# Changing a minibinder against a Natrinema dehydrogenase

The target was a dehydrogenase from Natrinema, possibly a single domain of it.

Target sequence: MTIIARFEVIPVHDGSLSEDIAQAIDALDEFDISYKMTATDTVIEANDVDEVFEAIQAAHNAVEADRIITSVEVDDQGSDQHAEDRVKSVASVLGRDPEKNM

Starting binder: MEKEVLFYVEFSNGPVIIFVKDEEEINKAADLAFKLAEKHFAERKEEGFNSTANIEMISLGDGKLLISVTFEDEKKQ

Folding the sequences together gives this model.
């Protein structure tokens, strides 16, 4: 069964957040998951919901800040469909890639 | 510390403040918060909901750690 999740770790401090976010993403590599960072969040694909939460916890703990907000949304529709297959399924219905380059 | 974090299972009522001595205890608190979120997700999924968990951890100084775990559950259409 394929679990698709979306998460974001938001450290609150002055200065650049890029180093903190990089530490959070780097922490994901120890887990049996696939992930891709977007401009707004990180998408995870895994076969076990426990692994998803353990990975996101590791990402959260990798950030050193006085205030951290971590958001997790899990989409567990009970299928073996990968995240990319969901996009391909929509593209098939649409008759084109679901994107627009300006 | 586990017992204090477990009160968050019913935390629609707000955050808790705990005392933590070191980073190991902070990480253990985070572990419990994320495990509570996982349990909530599993329970609500069986009831046909999608859930979003928001976990906020704030160091207040003097060994105090504020933990807030909230959920937004949406019935699947």
């Amino acid at each position: 069964m394929t679990i698709i999740a979306r998460f974001e770790v938001i450290p609150v401090h002055d200065g650049s957040l890029s180093e903190d976010i990089a530490q959070a993403i780097d922490a994901l590599d120890e887990f049996d998951i696939s992930y891709k960072m977007t401009a707004t969040d990180t998408v995870i694909e895994a076969n076990d919901v426990d692994e998803v939460f353990e990975a996101i916890q590791a990402a959260h703990n990798a950030v050193e800040a006085d205030r951290i907000i971590t958001s997790v949304e899990v989409d567990d529709q009970g299928s073996d469909q990968h995240a990319e297959d969901r996009v391909k399924s929509v593209a098939s219905v649409l008759g084109r890639d679901p994107e627009k380059n300006m | 510390m586990e017992k204090e974090v477990l009160f968050y299972v019913e935390f629609s009522n707000g955050p808790v403040i705990i005392f933590v001595k070191d980073e190991e205890e902070i990480n253990k608190a985070a572990d419990l918060a994320f495990k509570l979120a996982e349990k909530h997700f599993a329970e609500r999924k069986e009831e046909g909901f999608n859930s979003t968990a928001n976990i906020e951890m704030i160091s207040l100084g003097d060994g105090k750690l504020l933990i807030s775990v909230t959920f937004e559950d949406e019935k699947k259409q």

All structures and changes in binding described here were computed, not measured.

## N27->L + A53->V

The predicted outcome was a less stable complex. Binder N27, on the helix, had only grazed target Q57 and N61, while A53, on the strand, had made a backbone hydrogen bond with target V72. Valine usually suits a strand, but its branch may have crowded this spot. The candidate could not be placed reliably, and the starting design remained the template, the best so far on which changes were made.

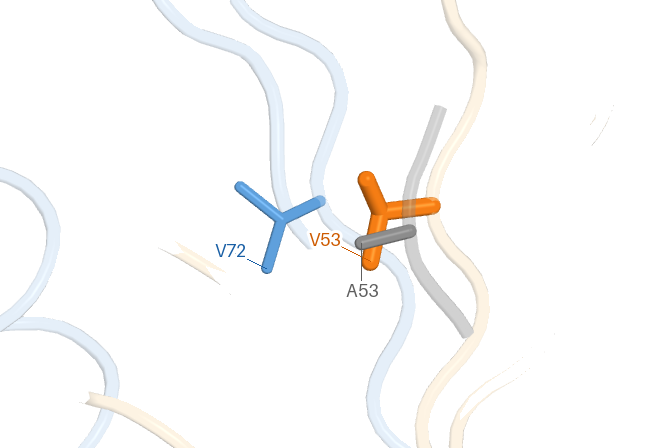
A53->V overlaid on the earlier pose near target V72, with the old side chain gray, the new one orange and target residues blue. Throughout, dashed lines are the polar contacts of just the one model drawn; the description keeps to bonds found in a majority of the models.

## F34->L + N54->H

With these changes in place, the binder was predicted to bind worse. Its F34 had rested against target I56, Q57, H60 and T70, and its N54 had hydrogen-bonded to target S71. Leucine offers less surface than an aromatic ring, and histidine positions its polar atoms differently from asparagine. Either could have mattered, but the new pose was too uncertain to tell.

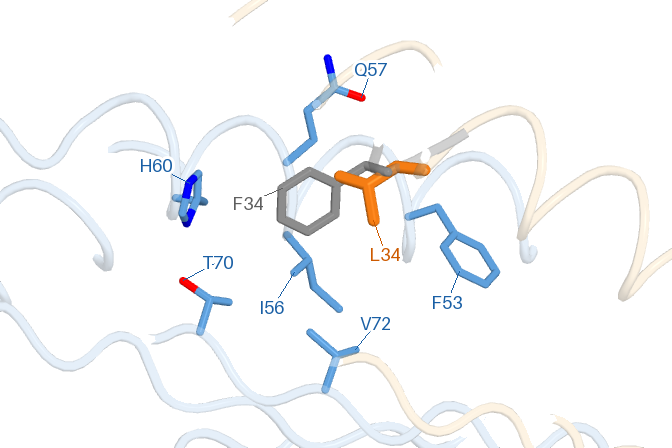
F34->L with target F53, I56, Q57, H60, T70 and V72.

## T52->N + K76->D

Introducing this pair sharply lowered the predicted affinity and left no dependable pose. Binder T52 had lain against target E73, and binder K76 had brushed target D76 and Q77. Asparagine favors strands less than threonine does, and the new aspartate may have been repelled by the target's acidic surface.

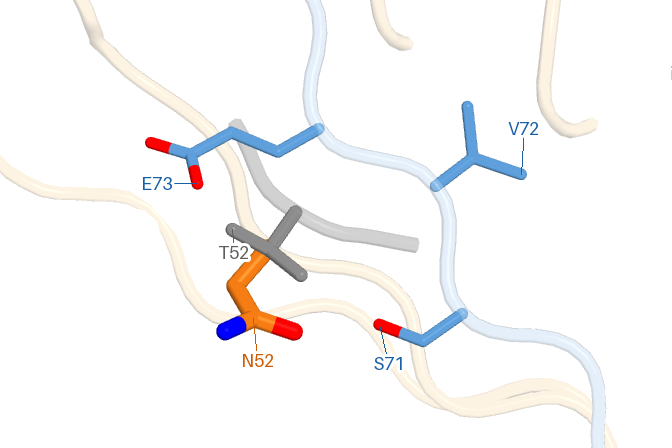
T52->N overlaid on the earlier pose near target S71, V72 and E73.

## F34->Y + I55->P

These changes were expected to weaken the complex greatly. Binder I55 had paired with target T70 through a backbone hydrogen bond. Proline has no amide hydrogen to donate and distorts strands, making it the likelier cause, although tyrosine also added a hydroxyl to the closely surrounded ring at binder position 34. No trustworthy pose emerged.

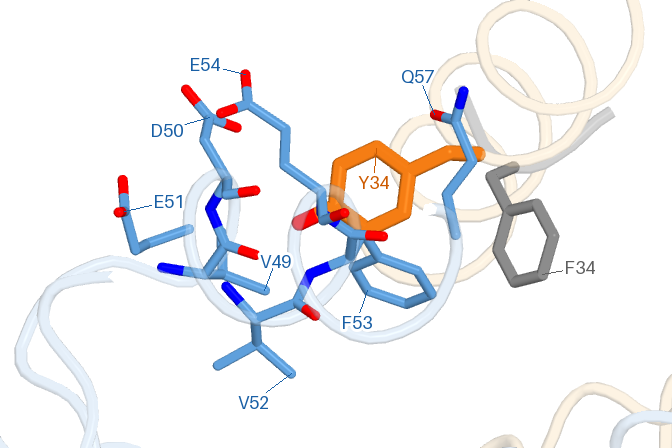
F34->Y overlaid on the earlier pose, with target V49, D50, E51, V52, F53, E54 and Q57.

## A37->E + F41->M

The computed result was a severely destabilized complex, with no settled pose. Binder A37 had sat against target F53, and binder F41 against target V49, F53, V74 and D76. The candidate brought a charge to this mostly hydrophobic patch while swapping a rigid ring for a flexible chain, and both could have been costly.

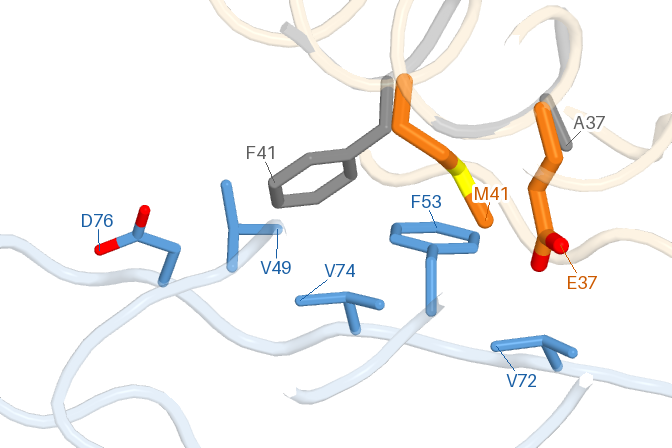
A37->E + F41->M overlaid on the earlier pose near target V49, F53, V72, V74 and D76.

## E38->P + S51->T

This candidate was predicted to bind much worse, and its position on the target was uncertain. Binder E38 had touched target F53 and D50, despite sharing the latter's negative charge. Proline removed that repulsion but probably disrupted the helix. The other change was milder, at a binder serine that had only skimmed target V72, E73 and V74.

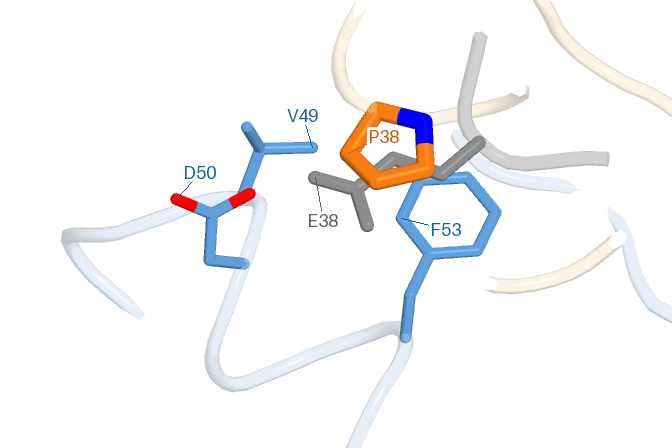
E38->P with target V49, D50 and F53.

## K45->Q

Introducing this change alone caused a large drop in predicted affinity. Binder K45 had leaned on target D76 and formed a salt bridge with it, which neutral glutamine cannot do. The candidate had no reliable pose, suggesting that the positive charge helped hold the starting arrangement together.

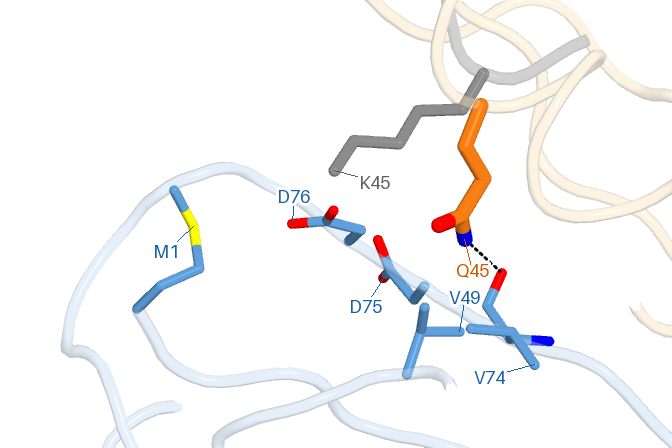
K45->Q with target M1, V49, V74, D75 and D76.

## E56->R + I58->P

The pair was expected to leave the complex far weaker. Binder E56 had formed a salt bridge with target R67 and touched I69, while binder I58 had lain against R67. Arginine would turn that attraction into repulsion, and proline would interrupt the pairing strand. Without a credible pose, their effects could not be separated.

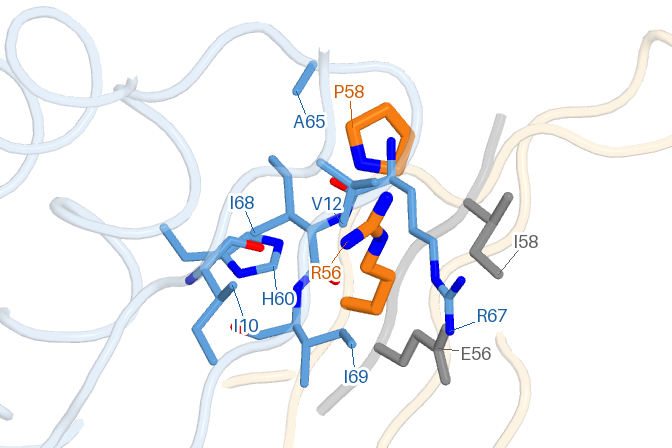
E56->R + I58->P overlaid on the earlier pose near target I10, V12, H60, A65, R67, I68 and I69.

## S59->Q + K76->R

The predicted outcome was a more stable complex. Binder S59 had made a backbone hydrogen bond with target D66. Q59 instead paired with target I68, rested against it, and hydrogen-bonded to the backbone of A65 and D66. Binder R76 made no lasting contact, so the longer reach of glutamine was the more plausible explanation, though it was not tested alone.

The binder's strand also slid along the target: I55 now paired with target V72 rather than T70, and T52 met target D75. Binder K45 lost its salt bridge, which was apparently dispensable in this arrangement. The candidate became the template.

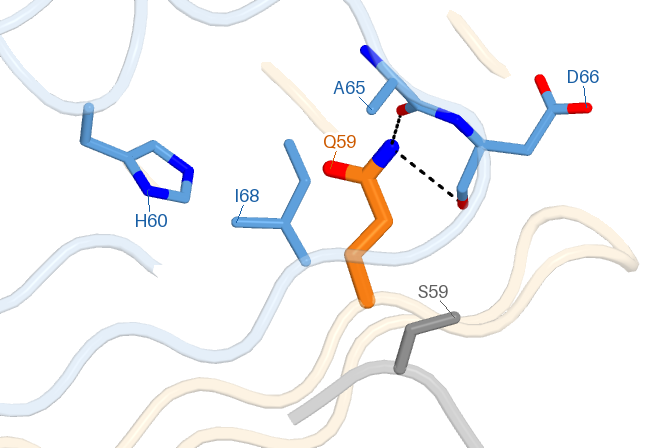
S59->Q, with the old binder overlaid on the new pose, near target H60, A65, D66 and I68.

## F34->N + E38->R

With these changes, predicted binding was much worse and no pose was convincing. Binder F34 had covered target I56, Q57, H60 and V72, a job poorly suited to small, polar asparagine. Arginine at binder position 38 might have complemented target D50 and E54, but any such benefit was hidden in the combined result.

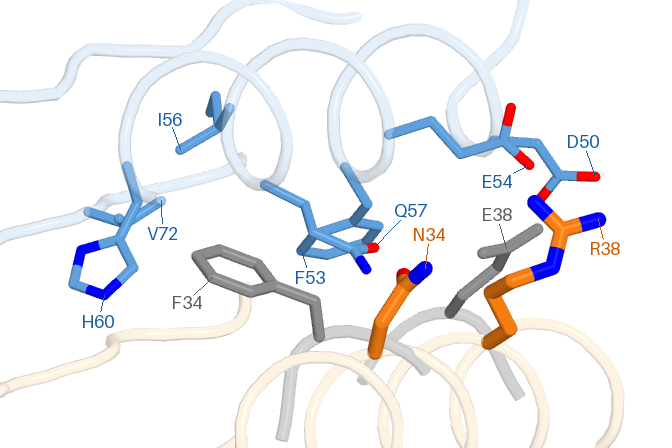
F34->N + E38->R overlaid on the earlier pose near target D50, F53, E54, I56, Q57, H60 and V72.

## N54->R + I55->W

Introducing these larger residues lowered the predicted affinity steeply. Binder R54 added a salt bridge to its existing contact with target E73, W55 kept the backbone pairing and contact with target V72, and binder K45 regained its salt bridge. However, binder F34, T52 and M57 lost touch with target V72, D75 and T70, respectively. Tryptophan may have pushed its neighbors away, though the contacts did not fully explain so large a loss.

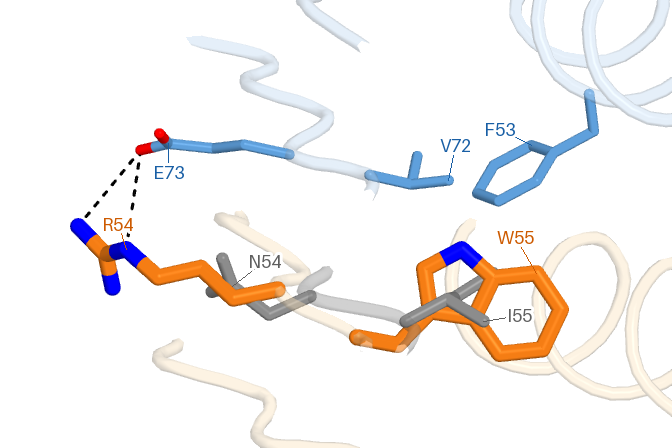
N54->R + I55->W with target F53, V72 and E73.

## E56->V + L60->F

These changes were expected to weaken the complex. Binder E56 had hydrogen-bonded to target S71, whereas valine hardly reached it. Binder F60 settled against target R67, which leucine had only grazed, but binder F34 lost target H60 and Q59 lost its bond to target A65. The added nonpolar contact apparently did not repay these losses.

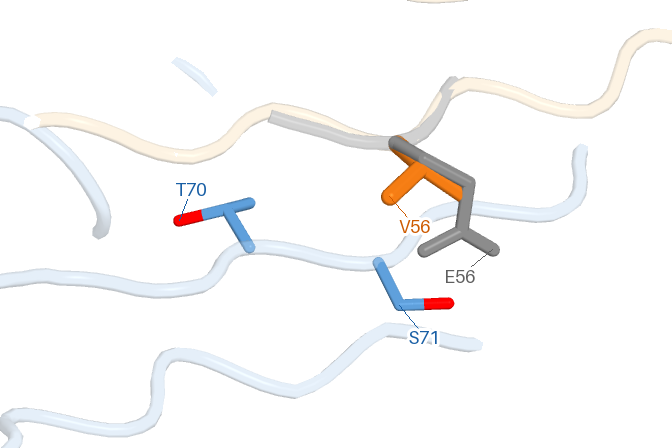
E56->V with target T70 and S71.

## E38->N + F41->E

The modelled complex was strongly destabilized and had no clear pose. Asparagine removed the binder's negative charge near target D50 and E54. Glutamate, however, replaced binder F41 with a charge among target V49, F53 and V74 and beside acidic D76, probably the more damaging change.

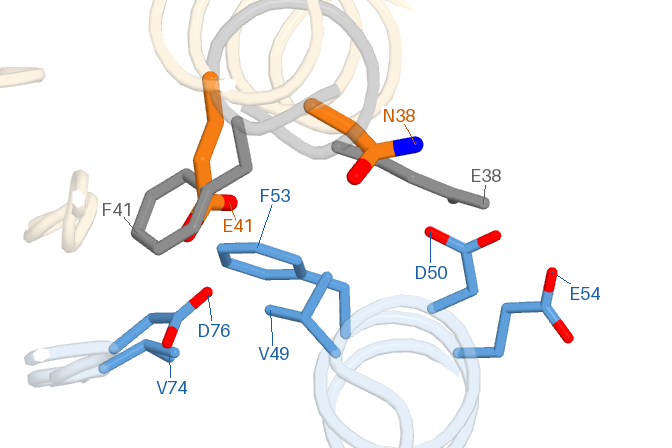
E38->N + F41->E overlaid on the earlier pose near target V49, D50, F53, E54, V74 and D76.

## M57->I

With this single change, the binder was predicted to bind better. Like methionine, its I57 touched target H60 and paired with the backbone of T70, though packing against T70 lapsed. Binder I55 gained contact with target F53, while binder F34 and T52 lost contact with target H60 and D75. The contacts alone did not explain the gain; isoleucine, hydrophobic and branched close to the backbone, may have steadied the strand. This candidate became the template.

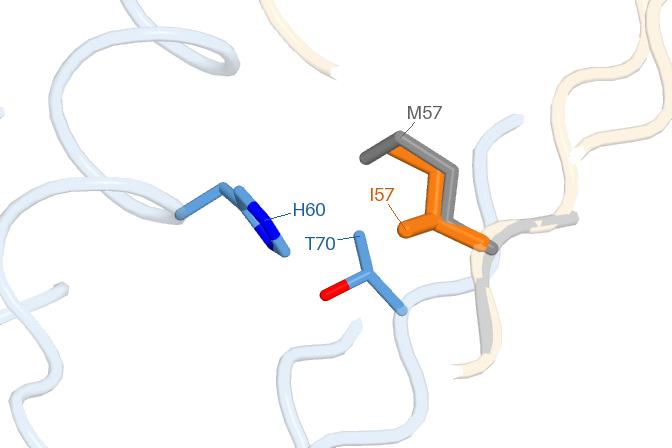
M57->I with target H60 and T70.

## F34->L + F41->W

Introducing this pair cut the predicted affinity heavily and left the pose unresolved. Both changes kept hydrophobic character but altered shape. Leucine may have underfilled the space by target I56, Q57 and V72, and tryptophan may have overfilled that by target V49, F53 and V74.

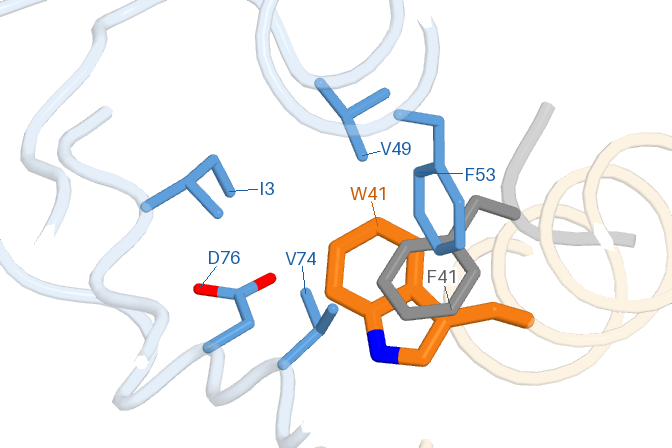
F41->W with target I3, V49, F53, V74 and D76.

## I55->V + I57->N

A much weaker complex was expected from these changes. The binder shifted, and its strand slipped back to the starting alignment: V55 paired with target T70 instead of V72, and N57 with target I68 instead of T70. N57 hydrogen-bonded to target H60, but V55 lacked isoleucine's packing against target F53 and V72. The two isoleucines together had probably helped hold the strand in place.

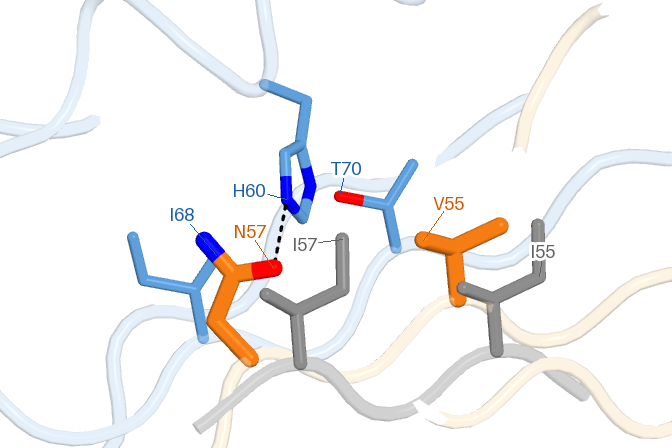
I55->V + I57->N, with the old binder overlaid on the new pose, near target H60, I68 and T70.

## A30->I + T52->I

The predicted outcome was a stabilized complex. Binder I30 rested against target H60, which alanine had scarcely reached, and I52 traded threonine's hydrogen bond to target D75 for packing against it. Binder F34 gained target F53 but lost V72, I57 gained target T70, and Q59 hydrogen-bonded to target H60, while binder D31 lost its packing with target Q57 and its bond to N61. Fuller packing plausibly outweighed the lost bonds, though neither change could be credited alone. The candidate became the template.

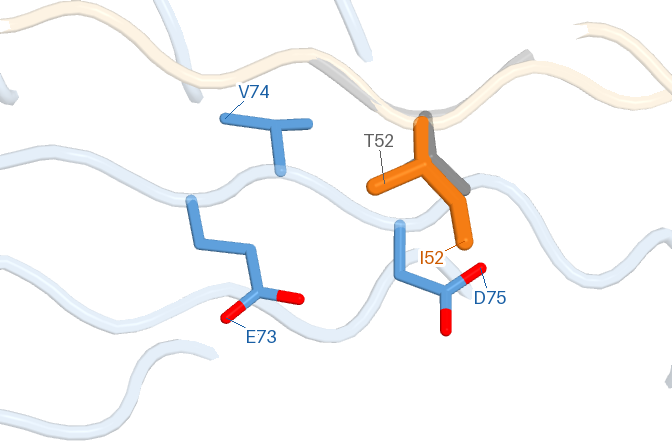
T52->I with target E73, V74 and D75.

## E38->A + A42->K

With this pair, predicted binding was about the same. Binder A38 still touched target F53 without the charge conflict with D50 and E54. Binder K42, where alanine had made no steady contact, reached target V49 and formed a salt bridge with D50, and binder K45 again bridged to target D76. Binder A53 lost contact with target F53. The better charge pairing may have been offset by lost packing, or been worth little so close to water. The template was kept.

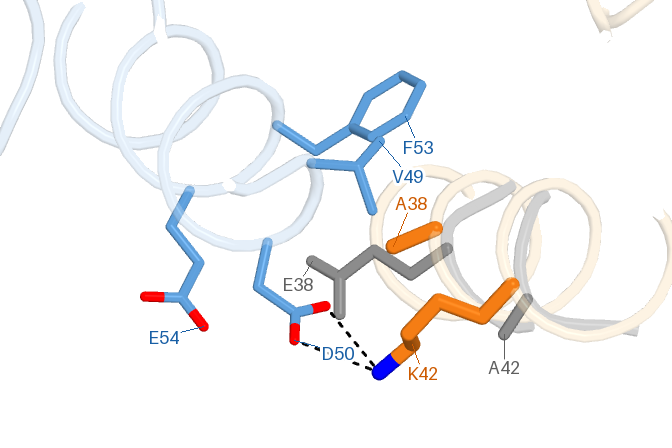
E38->A + A42->K with target V49, D50, F53 and E54.

## The final design

The best design carried A30->I + T52->I + M57->I + S59->Q + K76->R. It was predicted to bind far better than the start, with a confidently modelled interface.

Final binder: MEKEVLFYVEFSNGPVIIFVKDEEEINKAIDLAFKLAEKHFAERKEEGFNSIANIEIIQLGDGKLLISVTFEDEKRQ

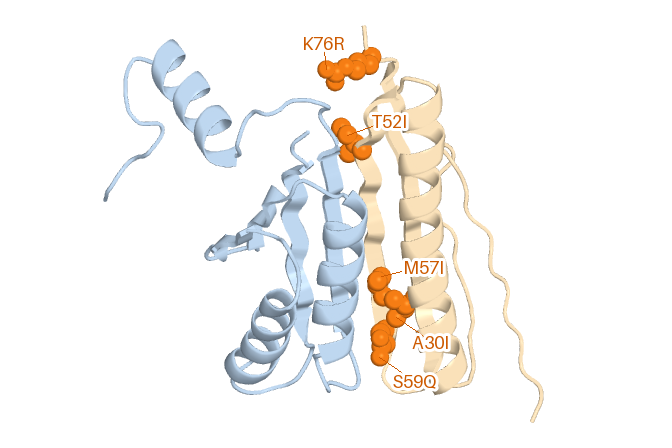
The final complex, with the target pale blue, the binder pale orange and side chains that differ from the start as orange spheres.

## What this target wants from a binder

The predictions favored a binder strand paired along the target's strand, with binder S51, A53, I55, I57, Q59 and G61 bonded through the backbone to target D76, V74, V72, T70, I68 and D66, respectively. They favored isoleucine at binder positions 52, 55 and 57, and polar side chains at 56 and 59 able to reach target S71 and H60.

On the binder's helix, they favored phenylalanine at 34 and 41 and a small residue at 37, together covering the hydrophobic patch around target F53, with isoleucine at 30 against target H60. Every candidate that replaced either phenylalanine fared worse, although each carried a second change.

The predictions argued against proline in either element, charge within the hydrophobic patch, and larger or smaller residues at binder position 55, again judging from paired changes. Binder K45 mattered in the starting pose, but new salt bridges did not by themselves signal better predicted binding. Well-fitted hydrophobic side chains on a firmly paired strand were the more dependable guide.